The target is a DNA glycosylase from Actinomycetota.

Target sequence: MSESLDDLPEVADLAGPGMRLLLVGINPSPLTARTGYHFAHPGNRFYPALRRAGVLPEAARTPELAAPVLVERGVGITNLSPRPTARADELDDEEVRAGRERVTAAVRAHGPRVVAVAGVTSYRVAFADRRARLGRQAHDLEGAELWVVPNPSGLNAHATIDSLARDYREVAEAAGVPLDDVPTLP

Starting minibinder: MDDDAGVNPTQKRFAKRLVELAVKFVKGESDKDDKEQFEVLVRAFGRVAIPYFKRVAKRAAKDLSPDERAKLEKQFEALLEAKEERRRARSN

Predicted complex (target, then binder):
């Protein structure tokens, strides 16, 4: 299966000064752990969706090129769990629930306007809210608006690059992230 | 922690890449994409990482010719002055 997952380091958050939007993934893939770039799997639609949304320019074609642009625009990334696994379902619910406190600490440390969890199923477990839906939640987290956005994984059959772009642009607008003009955002 | 306490690993990675690109510039090995990346990194790079940046830059300078080293040092002085100027303009 995967080689030496126990030897992979925990992945550092993407962060810098002036954070406006904190995006929260579930946990790193092995490729993310090896490279240090969040959402690094080639099938993940995160980067194409953010380019389509105007959060990233078209020139930011790789995670390496994208990371400083995200930080410059006030976008950070953390995960509910820092532990790399081959599949997210290898995390048990207790580990996912612990992610709430991890995210809360990150919000306190960075002070974003908006925190958005990328995955409804994992949000429901982490925040003990079985009925949560996509979009802005009724309560804030440590002064930040709390949102749920779709999981950008290529395995999410309910999303397309276009639908992800709409959802991620909406949350970026709420956070005040500088955005590029895009000719046809549906 | 260590002597880099408070420095986010992302900021350390940005510092390393900045130095790497600057070395490419002084050796004449850079392209347009390198220049664009450098400009973004300068803006994304936070002041908290400056001590780490200086250590990385000093290590990289050891392998350069005297002329290359002088060019690198001027480039880094200009970068650091620009970051300090922006901080003072915002803070004071």
């Amino acid at each position: 299966m995967s080689e030496s997952l126990d030897d992979l380091p925990e992945v550092a958050d993407l962060a810098g000064p002036g954070m406006r939007l904190l995006l929260v993934g579930i946990n790193p893939s092995p490729l993310t752990a090896r490279t240090g770039y969040h959402f690094a799997h080639p099938g993940n639609r995160f980067y194409p969706a953010l380019r389509r949304a105007g959060v990233l320019p078209e020139a930011a074609r790789t995670p390496e090129l994208a990371a400083p642009v995200l930080v410059e625009r006030g976008v950070g990334i953390t995960n509910l769990s820092p532990r790399p696994t081959a599949r997210a379902d290898e995390l048990d619910d207790e580990e996912v629930r612990a992610g709430r406190e991890r995210v809360t600490a990150a919000v306190r440390a960075h002070g974003p306007r908006v925190v958005a969890v990328a995955g409804v199923t994992s949000y429901r477990v982490a925040f003990a809210d079985r009925r949560a839906r996509l979009g802005r939640q009724a309560h804030d987290l440590e002064g930040a608006e709390l949102w749920v956005v779709p999981n950008p994984s290529g395995l999410n059959a309910h999303a397309t690059i276009d639908s992800l772009a709409r959802d991620y642009r909406e949350v970026a607008e709420a956070a005040g992230v500088p955005l590029d003009d895009v000719p046809t955002l549906p | 922690m260590d002597d880099d306490a408070g420095v986010n690993p992302t900021q350390k990675r940005f510092a390393k890449r900045l130095v790497e690109l600057a070395v490419k510039f002084v050796k004449g090995e850079s392209d347009k994409d390198d220049k664009e990346q450098f400009e973004v990194l300068v803006r994304a790079f936070g002041r908290v990482a400056i001590p780490y940046f200086k250590r990385v830059a000093k290590r990289a300078a050891k392998d350069l010719s005297p002329d290359e080293r002088a060019k690198l040092e001027k480039q880094f002085e200009a970068l650091l002055e620009a970051k300090e100027e922006r901080r003072r303009a915002r803070s004071n």

All structures and outcomes here are model predictions, and none has been tested experimentally.

Is F14M an upgrade over the starting design, our first template?

Prediction: No, it's a large downgrade. In the template, F14 on the binder's first helix rests against A67, P68 and V71 of a target helix. With methionine there, the model finds no reliable bound arrangement. A flexible chain probably cannot replace a broad, rigid ring on this nonpolar patch.

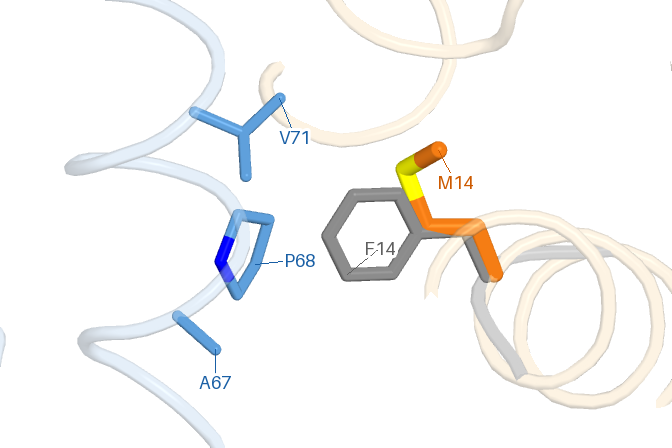
F14M laid onto the template's pose beside target A67, P68 and V71, with the old side chain gray, the new one orange and target residues blue. Throughout, dashed lines are the polar contacts of just the one model drawn; some don't hold up in repeat predictions, and the text doesn't count them.

How should we label N8S, R13Q and F53L together: gain, loss or neutral?

Prediction: A large loss. In the template binder, loop residue N8 grazes target D13 and A15, R13 in helix 1 leans on target Y37, and F53 in helix 3 has no lasting target contact. The candidate cannot be placed with confidence, and we cannot divide the blame among three mutations.

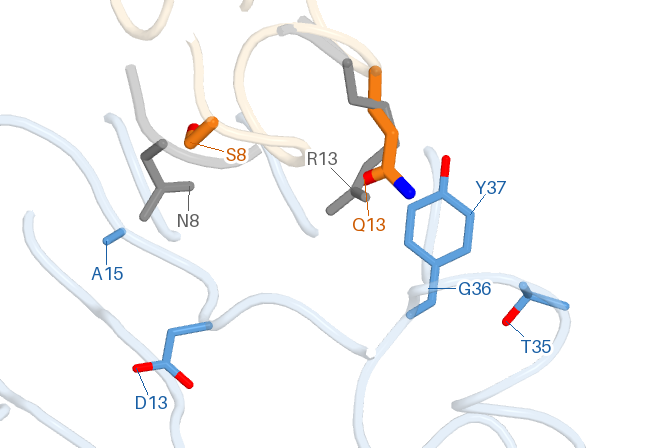
R13Q and N8S with target D13, A15, T35, G36 and Y37.

Would Q37M be worth keeping?

Prediction: Not especially; binding barely changes. Q37, on binder helix 2, lies against target L65. Methionine holds that contact and also reaches target P68, but touching more of the target brings no clear benefit here. The template stays.

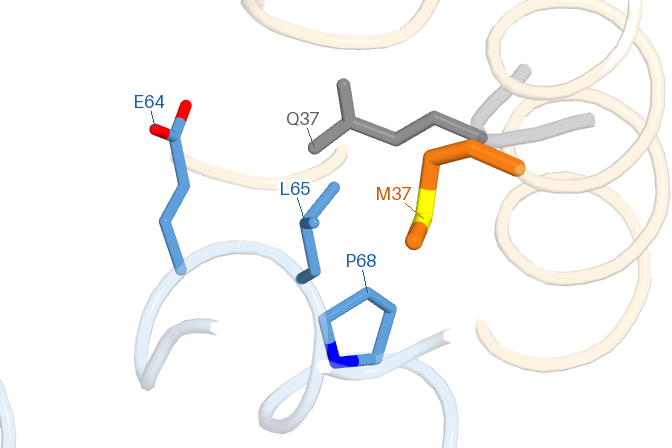
Q37M with target E64, L65 and P68.

Does combining N8W, T10L and R43Y upgrade the template?

Prediction: No, it's a steep downgrade. T10, in binder helix 1, hydrogen-bonds to the backbone of target D13 and touches target L14. R43, in helix 2, forms a salt bridge with target E72. Leucine lacks the hydroxyl, tyrosine lacks the charge, and tryptophan adds bulk at position 8. Any of these could explain why no dependable complex emerges.

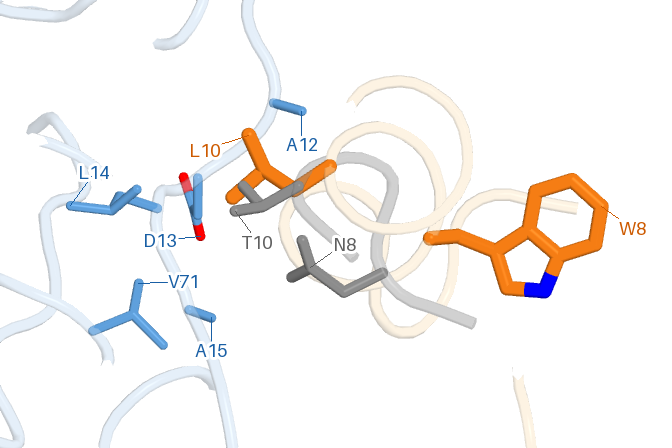
T10L and N8W laid onto the template's pose, with target A12, D13, L14, A15 and V71.

Gain, loss or neutral for N8Y, R13Y and F14P?

Prediction: Loss, by a wide margin. The binder's contacts with target Y37 and the patch around P68 give way to an uncertain pose. Proline removes the F14 ring and tends to disrupt helices, which makes it a suspect, although the two tyrosines may contribute.

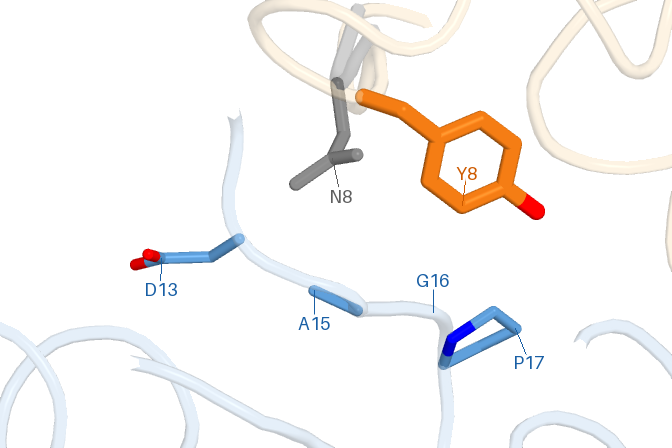
N8Y laid onto the template's pose, with target D13, A15, G16 and P17.

If we adopted N8E alone, would it be worth keeping?

Prediction: No, binding declines sharply. Binder N8 only brushes target D13 and A15, yet glutamate leaves the model unsure where the binder sits. A negative charge near D13 may be unwelcome, or the loop may depend on asparagine for its shape.

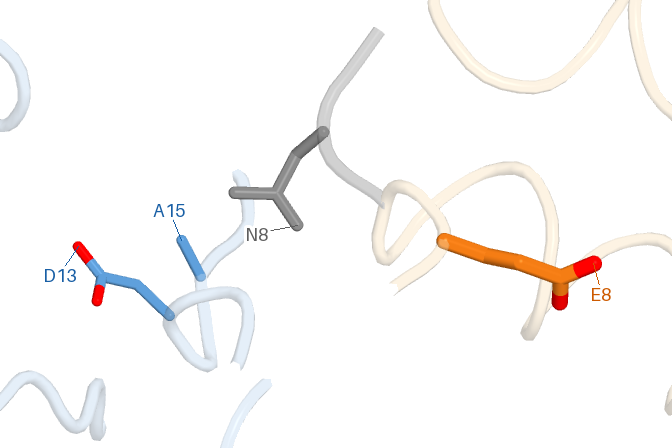
N8E laid onto the template's pose, with target D13 and A15.

Are R13S, R43S and A44H together an upgrade?

Prediction: No, a large downgrade. The serines remove the binder's long side chains that meet target Y37 and E72. A44, in binder helix 2, sits close against target P68, V71 and E72, where histidine may not fit. No convincing pose remains, and the three effects cannot be separated.

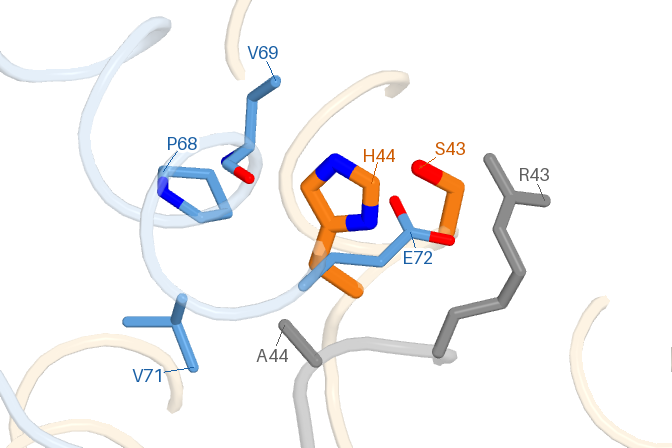
A44H and R43S with target P68, V69, V71 and E72.

Which label suits F14Y: gain, loss or neutral?

Prediction: A large loss. Tyrosine adds only a hydroxyl to the ring facing target A67, P68 and V71, yet the model can no longer settle on a complex. Together with F14M, this suggests that the site needs both the shape and the nonpolar character of phenylalanine.

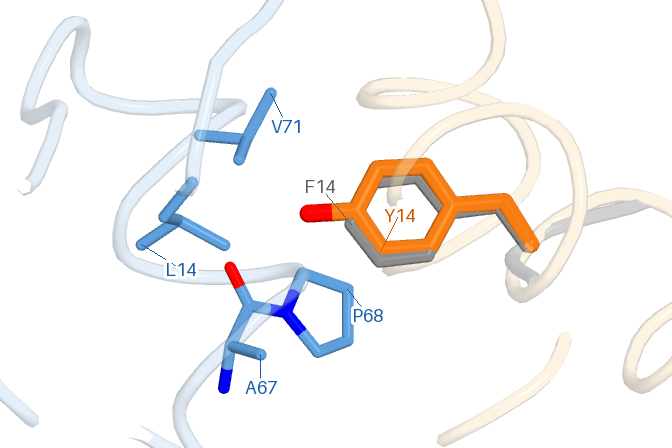
F14Y laid onto the template's pose, with target L14, A67, P68 and V71.

Would N8T earn its place in the binder?

Prediction: No, binding declines, though less than with glutamate. The light contact with target D13 and A15 again gives way to an unreliable pose. Threonine is uncharged, so repulsion cannot be the whole story at this position.

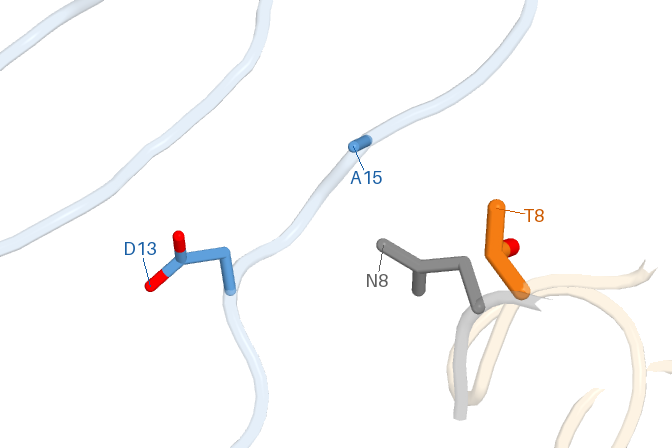
N8T with target D13 and A15.

Is V40M an upgrade over the template?

Prediction: No, it's a downgrade. V40, in binder helix 2, sits against target P68 and V69, and methionine extends this to A59 and L65. Elsewhere, binder T10 trades its contact with target L14 for packing and a backbone hydrogen bond at A15, while binder D33 gains a salt bridge with target R61. These mostly added contacts do not explain the decline.

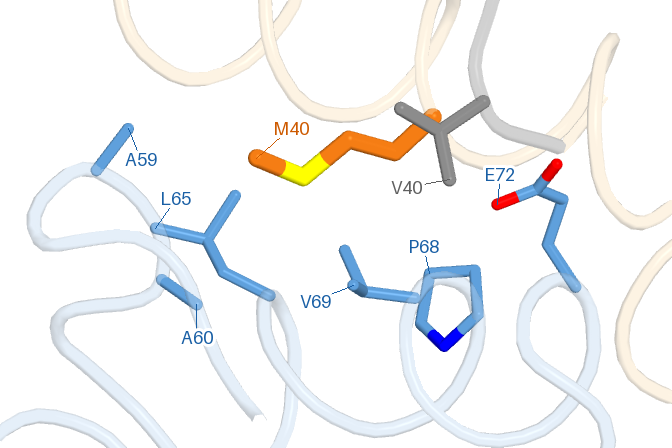
V40M with target A59, A60, L65, P68, V69 and E72.

Is N8S by itself a gain, a loss or neutral?

Prediction: Loss. Serine is small and polar, but it too leaves the pose in doubt. Since glutamate, threonine and serine all fall short, the binder probably needs the particular reach or loop geometry of asparagine beside target D13 and A15.

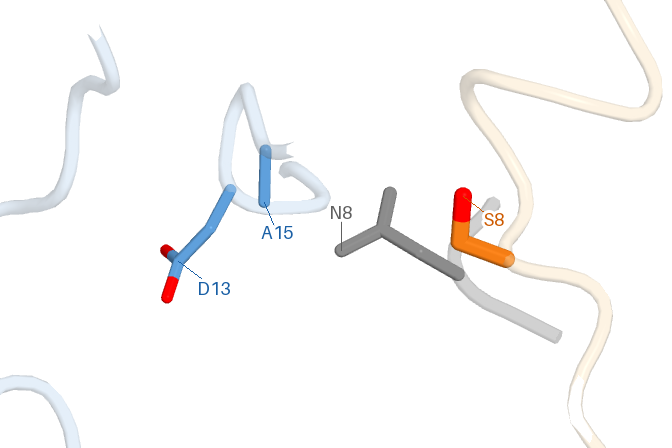
N8S with target D13 and A15.

Suppose we adopt V40N: is it worth keeping?

Prediction: Yes, binding improves greatly. Asparagine preserves the contacts with target P68 and V69 and adds a hydrogen bond to the backbone of target L65, which valine's side chain cannot make. Binder N8 and T10 now both hydrogen-bond to the backbone of target A15, and T10 also rests against it, while binder F14 loses touch with target A67.

The T10 gains also appear with V40M, so the new bonds from N40 and N8 are the likelier explanation. This candidate becomes the template.

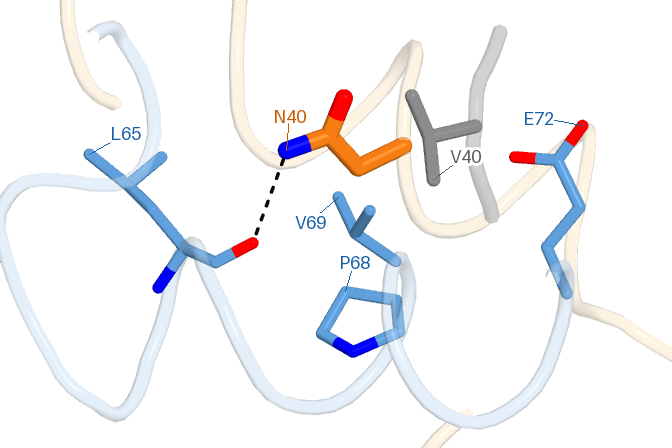
V40N with target L65, P68, V69 and E72.

Does Q37L upgrade this new template?

Prediction: Yes, it's an upgrade. Where glutamine meets target L65, leucine meets both E64 and L65. Binder R17 also gains a salt bridge with target E64, and binder E36 comes against target A59. Methionine made little difference on the earlier template, so leucine's branched shape or these neighboring adjustments may matter more than simply being nonpolar. Q37L joins V40N in the template.

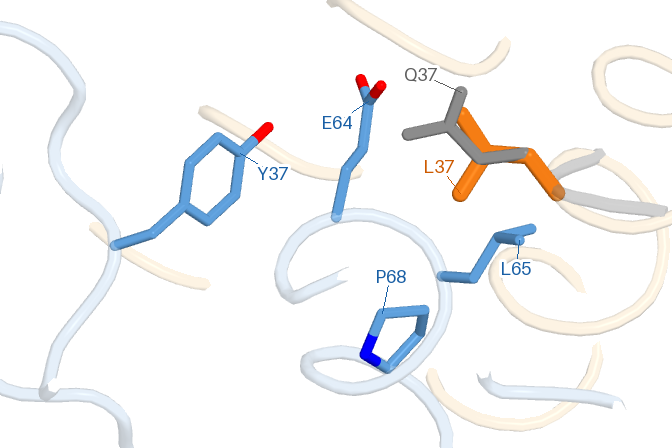
Q37L with target Y37, E64, L65 and P68.

What is the label for Q11M, E36L and N40F together: gain, loss or neutral?

Prediction: Gain. In binder helix 1, M11 only skims target A15, G16, P17 and V71, as glutamine did. In helix 2, L36 keeps the contacts with target A59 and L65 but gives up glutamate's salt bridge to R61. F40 surrenders the backbone hydrogen bond and spreads over target A60, L65, P68 and V69.

Broader nonpolar packing plausibly outweighs the two lost polar interactions, though no single mutation can claim the credit. All three enter the template.

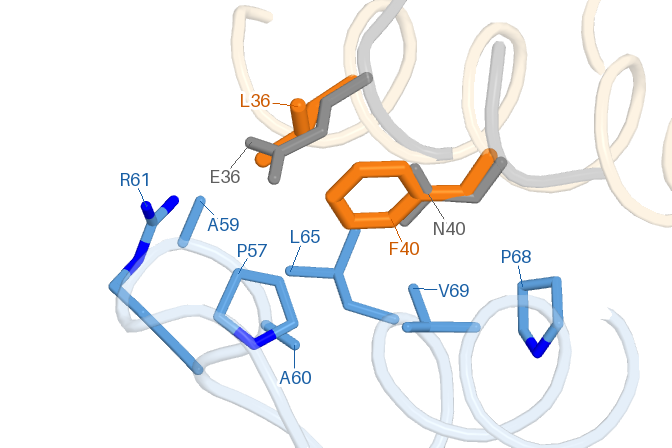
N40F and E36L with target P57, A59, A60, R61, L65, P68 and V69.

Would R13Q on its own be worth adopting?

Prediction: Not especially; binding is about the same. In this template, binder R13 hydrogen-bonds to the backbone of target G36 and leans on Y37, whereas glutamine makes no persistent contact. Binder A44 gains a contact with target E72, and F40 loses its contact with target A60. The arginine's interactions appear dispensable in this setting, and the template stays.

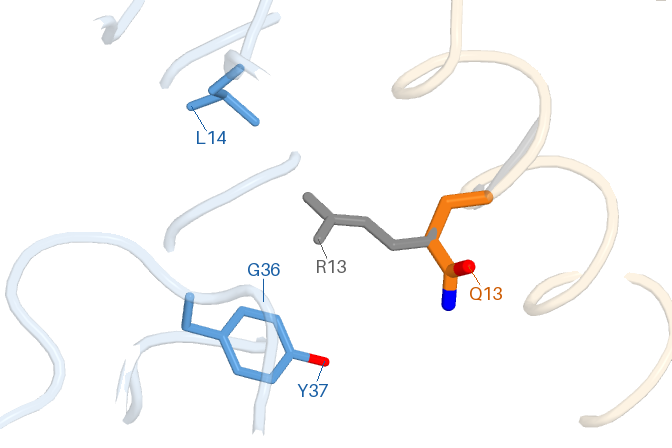
R13Q with target L14, G36 and Y37.

The best design carries Q11M, E36L, Q37L and V40F. It has a confidently modelled interface and is predicted to bind far better than the starting design.

Final sequence: MDDDAGVNPTMKRFAKRLVELAVKFVKGESDKDDKLLFEFLVRAFGRVAIPYFKRVAKRAAKDLSPDERAKLEKQFEALLEAKEERRRARSN

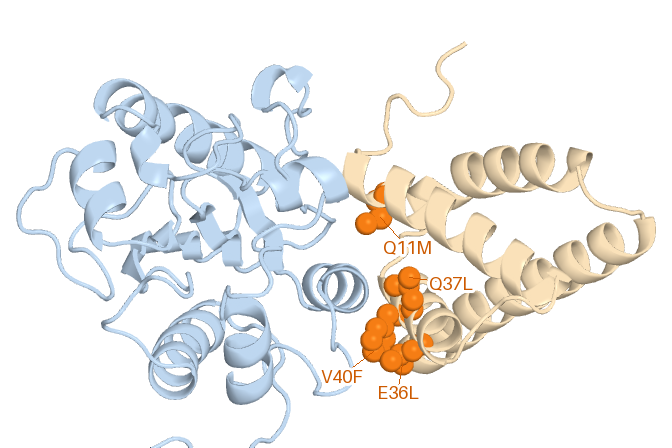
The whole final complex, with the target pale blue, the binder pale orange and side chains that differ from the start shown as orange spheres.

So what does this target want from a binder? The predictions favor nonpolar cover over target L65, A67, P68, V69 and V71 and the adjoining loop at A59 and A60. The binder supplies it with phenylalanine at 14, leucines at 36, 37 and 41, and alanine at 44. Position 40 does well with an asparagine that bonds to the target backbone, or with phenylalanine when M11 and L36 accompany it.

Around this patch, the predictions favor asparagine at binder position 8 and retain threonine at 10, both hydrogen-bonding to the target backbone in the D13 to A15 loop. Salt bridges link binder R17 to target E64 and binder D33 to target R61, and binder R43 lies against target E72, though their individual worth is untested. Binder position 13 tolerates glutamine in the final design.

On the starting design, the predictions argue against methionine or tyrosine at 14, glutamate, threonine or serine at 8, and methionine at 40. Avoid judging a side chain only by how much it touches: the lightly engaged N8 is hard to replace, while the wider reach of M40 comes with weaker predicted binding.